# A nanobody against ribosomal protein uL10

An arginine on a helix, close to exposed leucines and valines, marks this site on the large ribosomal subunit protein uL10 from Desulfotalea psychrophila. The binder was a nanobody, numbered sequentially along its chain. All structures and binding effects here were computed from modelled interfaces, not measured.

Target sequence: MNRDDKAALVSQLNDSFGRAKLSVVADYCGLKVSELQQIRIELKGCDSEIRVAKNTLLKRAADGTGTAVLADDFTGTTAVITSYSDPVGPAKVLTQFAGGHEKFVIRSAALEGEKIGVDRLEALAKLPSREVLLGQLLSTWNNVPTGLVRVLSGVPRTFVYGLQALKDQKEQEGK

Starting nanobody: EVQLVESGGGLVQAGGSLRLSCVASGIISDDLLMAWYRQPPGNERDWVATIFDGNTDYADSVKGRFTVSRDNAKNTLYLQMNSLEPEDTATYYCWDFFFDIWGQGTLVTVSS

Each trial mutated the best design so far and was compared with it.

## 1. W95→M

Binder W95, in CDR3, rested against target V33 and Q37. The W95→M substitution was predicted to reduce affinity and was dropped. The variant could not be placed reliably, perhaps because a thin, flexible chain covers this helix less well than a broad ring.

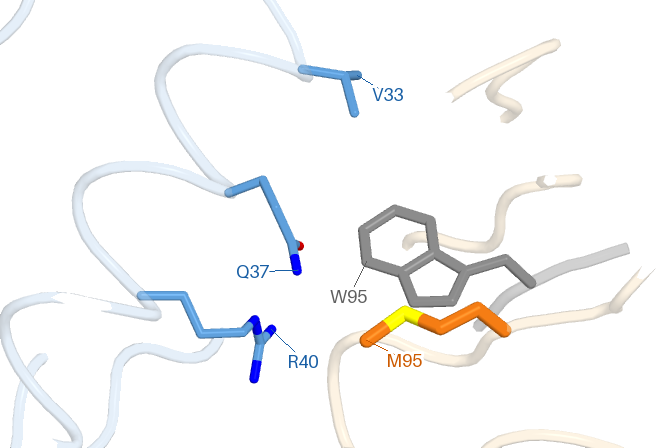
W95→M near target V33, Q37 and R40, with the old side chain gray, the new one orange and target residues blue. The close-ups each come from a single predicted structure, whose polar contacts are dashed; the text counts only contacts that most of the models share.

## 2. D31→Q, F97→V and F98→Q

Binder D31, in CDR1, formed salt bridges with target K6 and K54. In CDR3, F97 lay among target L36, R40, I50, R51 and V52, and F98 against L9, L13 and R51. All told, the variant was predicted to bind far more weakly and was discarded. Its pose was uncertain. A charge and two rings went together, so no single mutation could be blamed.

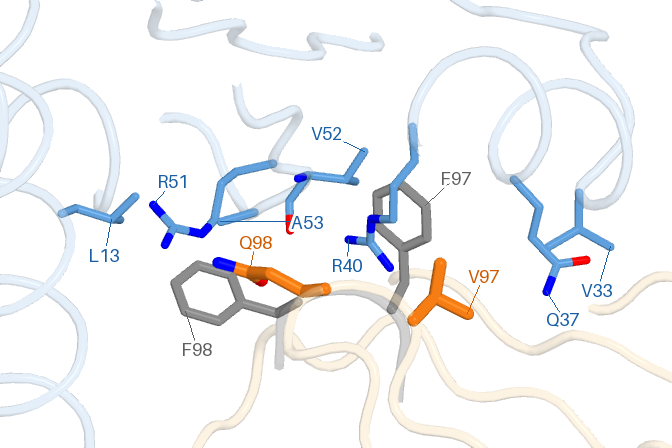
F97→V and F98→Q, laid onto the earlier pose, near target L13, R40, R51 and V52.

## 3. F98→L

Binder F98 covered the target's helical L9 and L13 and strand residue R51. The predicted affinity for F98→L showed a steep decline, and phenylalanine stayed. No dependable pose emerged, suggesting that hydrophobicity alone was insufficient here.

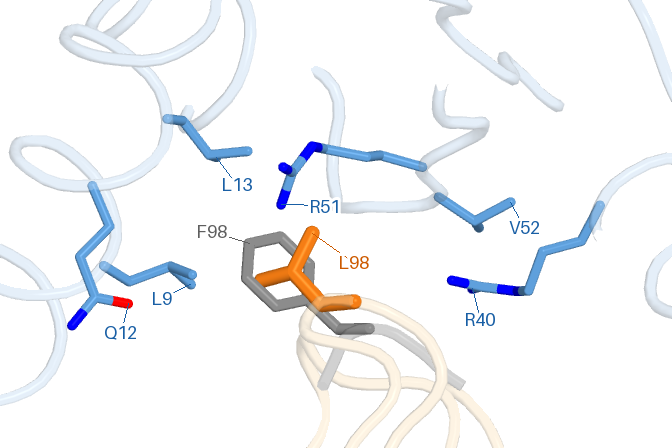
F98→L beside target L9, L13 and R51.

## 4. F98→I

The same binder ring, against target L9, L13 and R51, became isoleucine. As modelled, this appeared to impair binding severely and was rejected. Placement was again unreliable. Like leucine, isoleucine probably lacked the reach and flat face to span the patch.

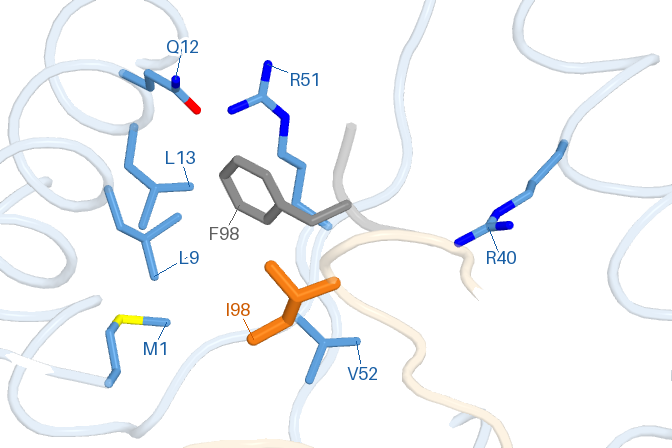
F98→I beside target L9, L13 and R51.

## 5. F52→A

Binder F52, in CDR2, leaned on target loop residues V52 and A53. When F52→A was examined, predicted binding was diminished, so it was not kept. The complex was poorly defined, and a methyl group presumably left this nonpolar stretch uncovered.

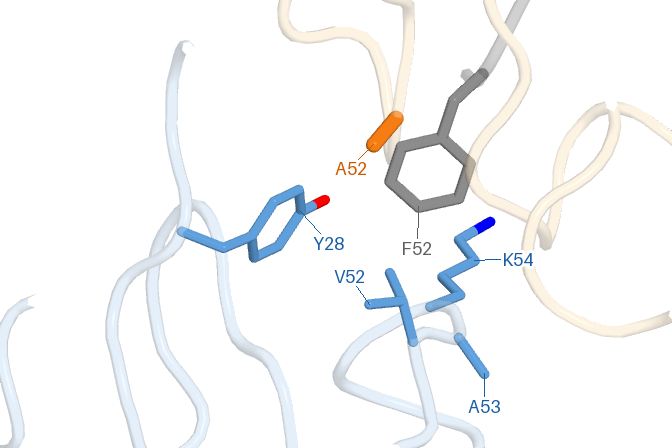
F52→A near target V52, A53 and K54.

## 6. I27→V, S29→Y and D31→E

In CDR1, binder I27 contacted target A8 and L9, and S29 grazed L9. D31 paired with target K6 and K54, touched L57 and shared a backbone hydrogen bond with K54. With all three mutations, affinity was expected to hold about steady, and none was adopted.

V27 only brushed target D5, and Y29 found no lasting partner. E31 kept the K6 salt bridge and packing against K54. Retaining an acid may have helped, although the individual effects were not separated.

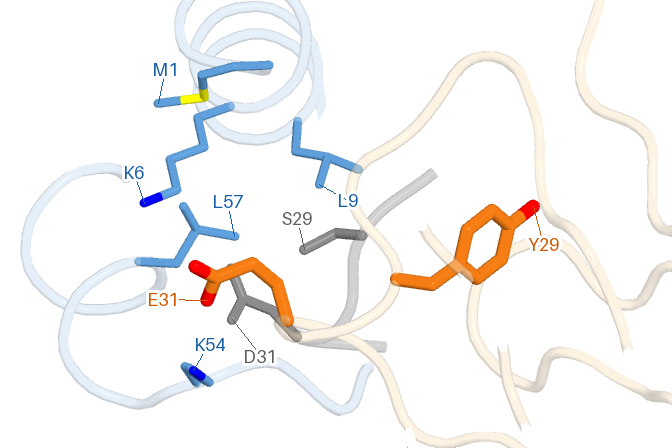
D31→E and S29→Y near target K6, L9, K54 and L57.

## 7. F97→L

Binder F97 sat between target L36 and R40 on a helix and I50, R51 and V52 opposite, with its backbone hydrogen-bonded to R40. The F97→L substitution was predicted to reduce affinity sharply and was dropped. No trustworthy pose was found. Leucine may have underfilled the space.

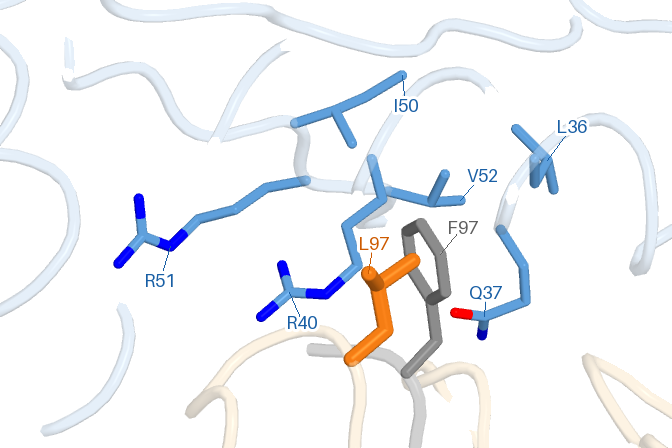
F97→L among target L36, R40, I50 and V52.

## 8. I28→L

Binder I28, in CDR1, made only glancing contact with target D5. Overall, the I28→L variant was predicted to bind about as before, and isoleucine stayed. L28 settled against target D5 and K6, but nonpolar contact with these charged residues apparently added little.

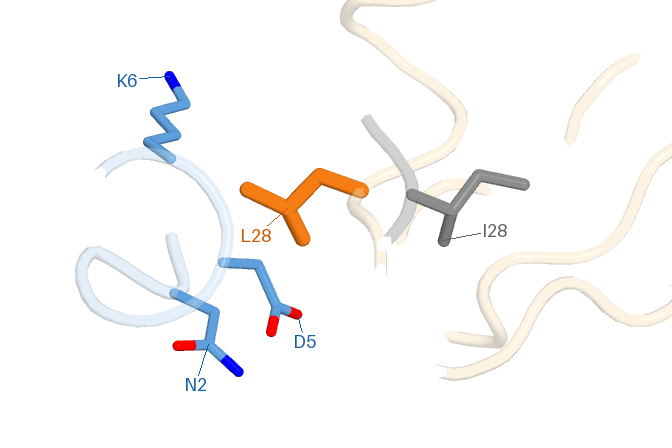
I28→L beside target N2, D5 and K6.

## 9. L32→R

Binder L32, in CDR1, pressed against target L9. Computed affinity for L32→R declined from the best design so far, and it was set aside. R32 hardly reached L9, so the likely cost was trading a snug nonpolar contact for a charge beside a leucine.

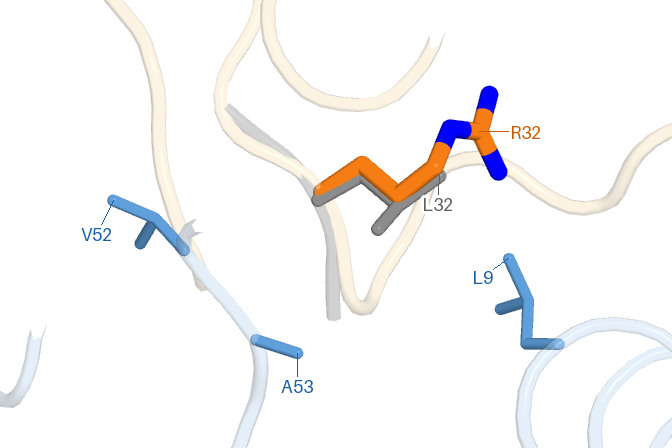
L32→R near target L9, V52 and A53.

## 10. L33→Y

Binder L33, in CDR1, just skimmed target V33 and L36. In the model, L33→Y appeared to enhance binding, and the variant became the best design so far.

Y33 lay against target V33, L36 and V52, suggesting that the ring filled a hydrophobic gap that leucine had left open. Binder F52 also gained contact with target K54, while binder D31 lost its salt bridge to target K6.

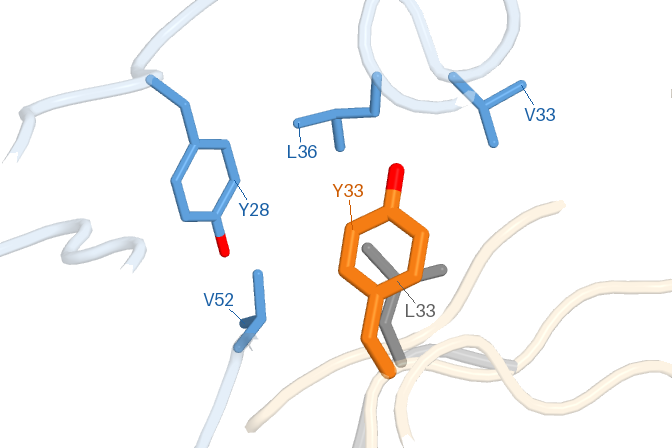
L33→Y among target Y28, V33, L36 and V52.

## 11. D31→L

Binder D31 still formed a salt bridge with target K54 and touched L57. Predicted binding was greatly diminished by D31→L, which was discarded. The pose became uncertain. Leucine cannot pair with lysine's charge, whereas the glutamate tolerated in trial 6 could, so an acid probably mattered here.

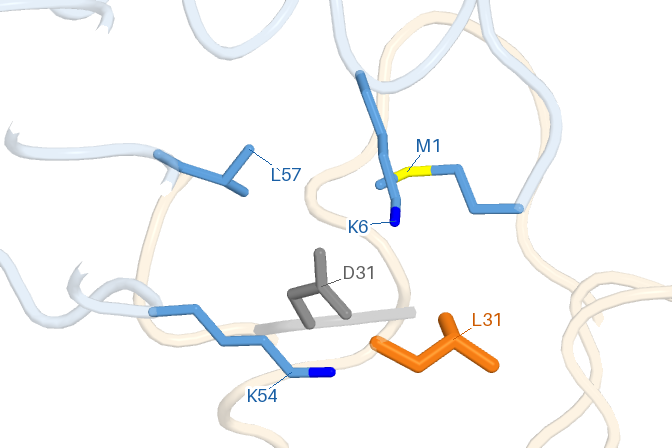
D31→L, laid onto the earlier pose, near target K6, K54 and L57.

## 12. D100→N

Binder D100, in CDR3, rested against target R40 and formed salt bridges with R40 and K44. With D100→N, affinity was expected to rise, and the mutation was carried forward alongside Y33.

N100 stayed against R40 and hydrogen-bonded to it without the salt bridges, while binder D31 lost its packing against target K54. The contacts did not readily explain the gain, though a neutral amide may cost less to strip of water.

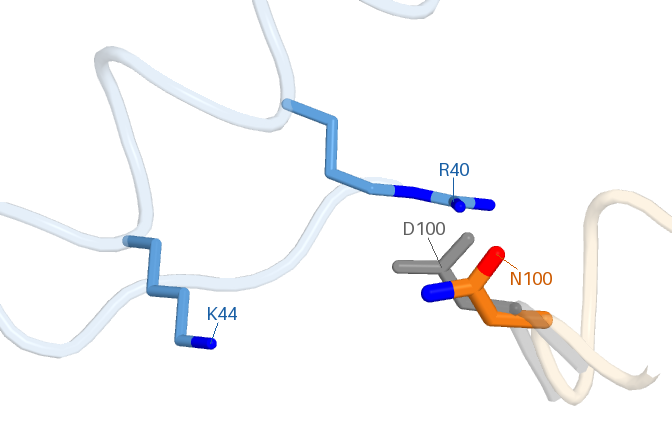
D100→N beside target R40 and K44.

## 13. G26→Y

Binder G26, in CDR1, lightly touched target D5 and A8. The G26→Y substitution was predicted to reduce affinity greatly, so glycine stayed. The variant had no reliable placement. A large ring may have crowded the helix, or the loop may have needed glycine's backbone freedom.

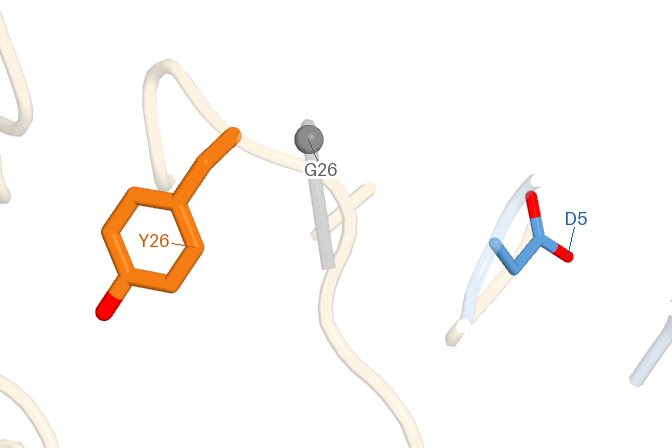
G26→Y near target D5.

## 14. T50→S

Binder T50, in CDR2, was in faint contact with target V33. All told, the T50→S variant was predicted to bind far more weakly and was rejected. S50 still grazed V33, and binder I28 lost contact with target K6. These small changes did not explain so large a drop.

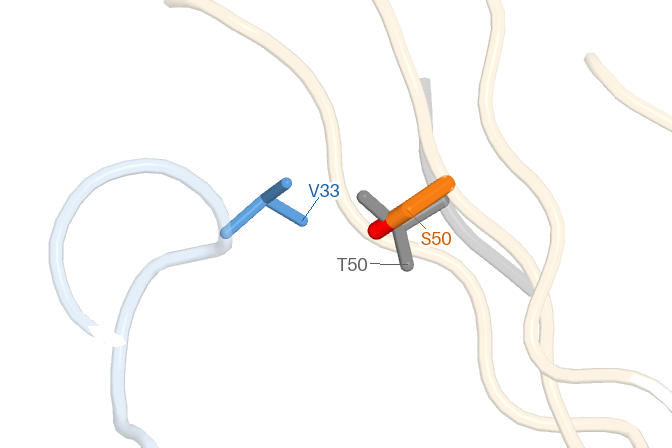
T50→S beside target V33.

## 15. F97→M

Binder F97 contacted target L36, R40, I50 and V52. The affinity computed for F97→M fell far below the best design so far, and it was dropped.

M97 kept the nonpolar partners and the backbone hydrogen bond to R40 but no longer packed against that arginine. Binder W95 also lost target V33. Taken with the leucine result, this suggested that the pocket favored a broad aromatic ring.

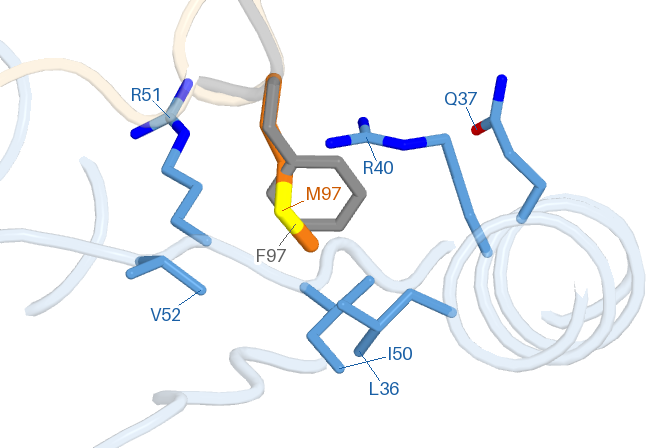
F97→M among target L36, R40, I50 and V52.

## 16. W95→Y

Binder W95 covered target V33 and Q37. When modelled, W95→Y appeared to impair binding heavily and was not kept. The pose was unresolved. Since methionine also fared worse, tryptophan's size and shape probably counted for more than aromaticity alone.

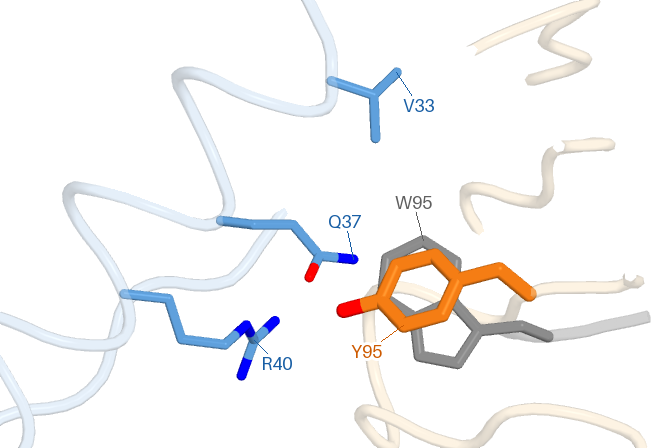
W95→Y near target V33, Q37 and R40.

## 17. F98→D

Binder F98 now touched target Q12 as well as L9, L13 and R51. Predicted binding was much diminished by F98→D, and phenylalanine remained. No credible pose formed. Despite the nearby arginine, aspartate likely suited the leucines poorly and, like the earlier replacements, lacked the ring's coverage.

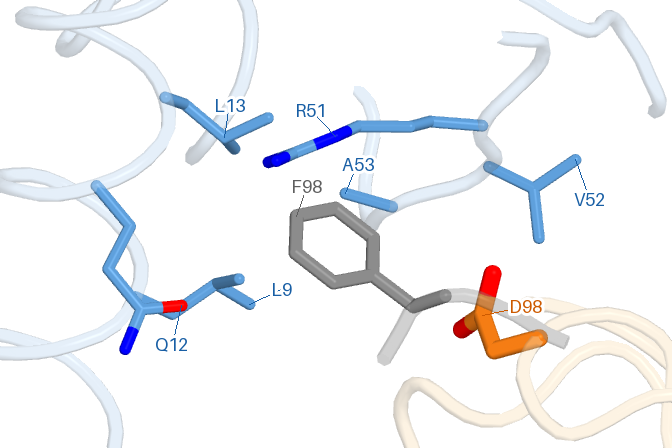
F98→D near target L9, Q12, L13 and R51.

## 18. I27→V, I28→K and G54→D

Binder I27 touched target L9 and made a backbone hydrogen bond to D5, while I28 lay along the target's N-terminal residues, including M1, N2 and D5. Binder G54, in CDR2, had no stable partner. With these mutations together, affinity was expected to rise, and all three were kept.

V27 only brushed target D5 and L9, K28 lay against target K6, and D54 made no steady contact. Elsewhere, binder D57 gained a salt bridge with target K32. That pairing may have helped, but no single mutation could be credited.

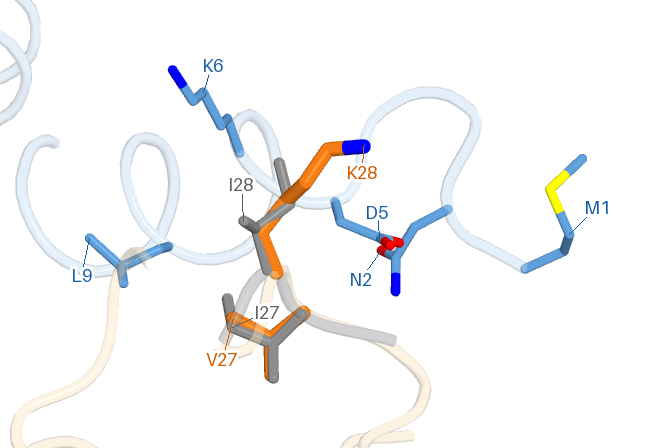
I28→K and I27→V near target D5, K6 and L9.

## The resulting design

The best design overall came from trial 18 and carried I27→V, I28→K, L33→Y, G54→D and D100→N. It had a confidently modelled interface and was predicted to bind far better than the start.

Final nanobody: EVQLVESGGGLVQAGGSLRLSCVASGVKSDDLYMAWYRQPPGNERDWVATIFDDNTDYADSVKGRFTVSRDNAKNTLYLQMNSLEPEDTATYYCWDFFFNIWGQGTLVTVSS

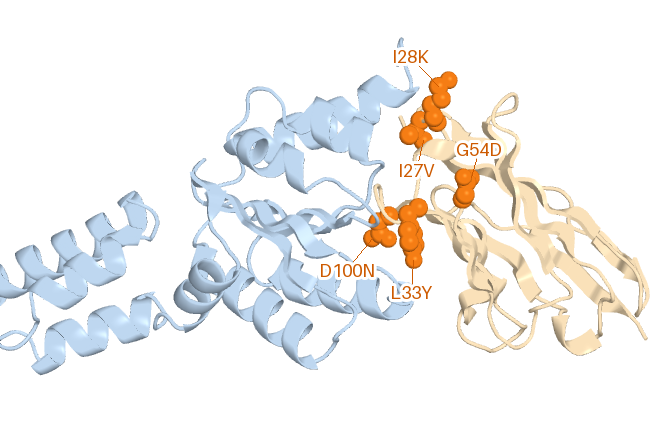
The whole final complex, with the target pale blue, the binder pale orange and side chains that differ from the start as orange spheres.

## What the target wants from a binder

The predictions favored large aromatic side chains at the core. In CDR3, these were W95 over target V33 and Q37, F97 between target L36, R40, I50 and V52, and F98 across target L9, L13 and R51. Binder Y33 and F52 extended that cover around target V52, and leucine was preferred to arginine at binder position 32, beside target L9.

Among polar residues, the predictions favored an acid at binder position 31, near target K54, and asparagine over aspartate at binder position 100, against target R40. Binder positions 27 to 29 appeared more tolerant, though mostly tested in combination.

The predictions argued against shrinking the core rings, even to other hydrophobic residues, and against adding charge beside the target's leucines. They also disfavored G26→Y and T50→S in the binder, so a faint contact did not mean a position was free to change.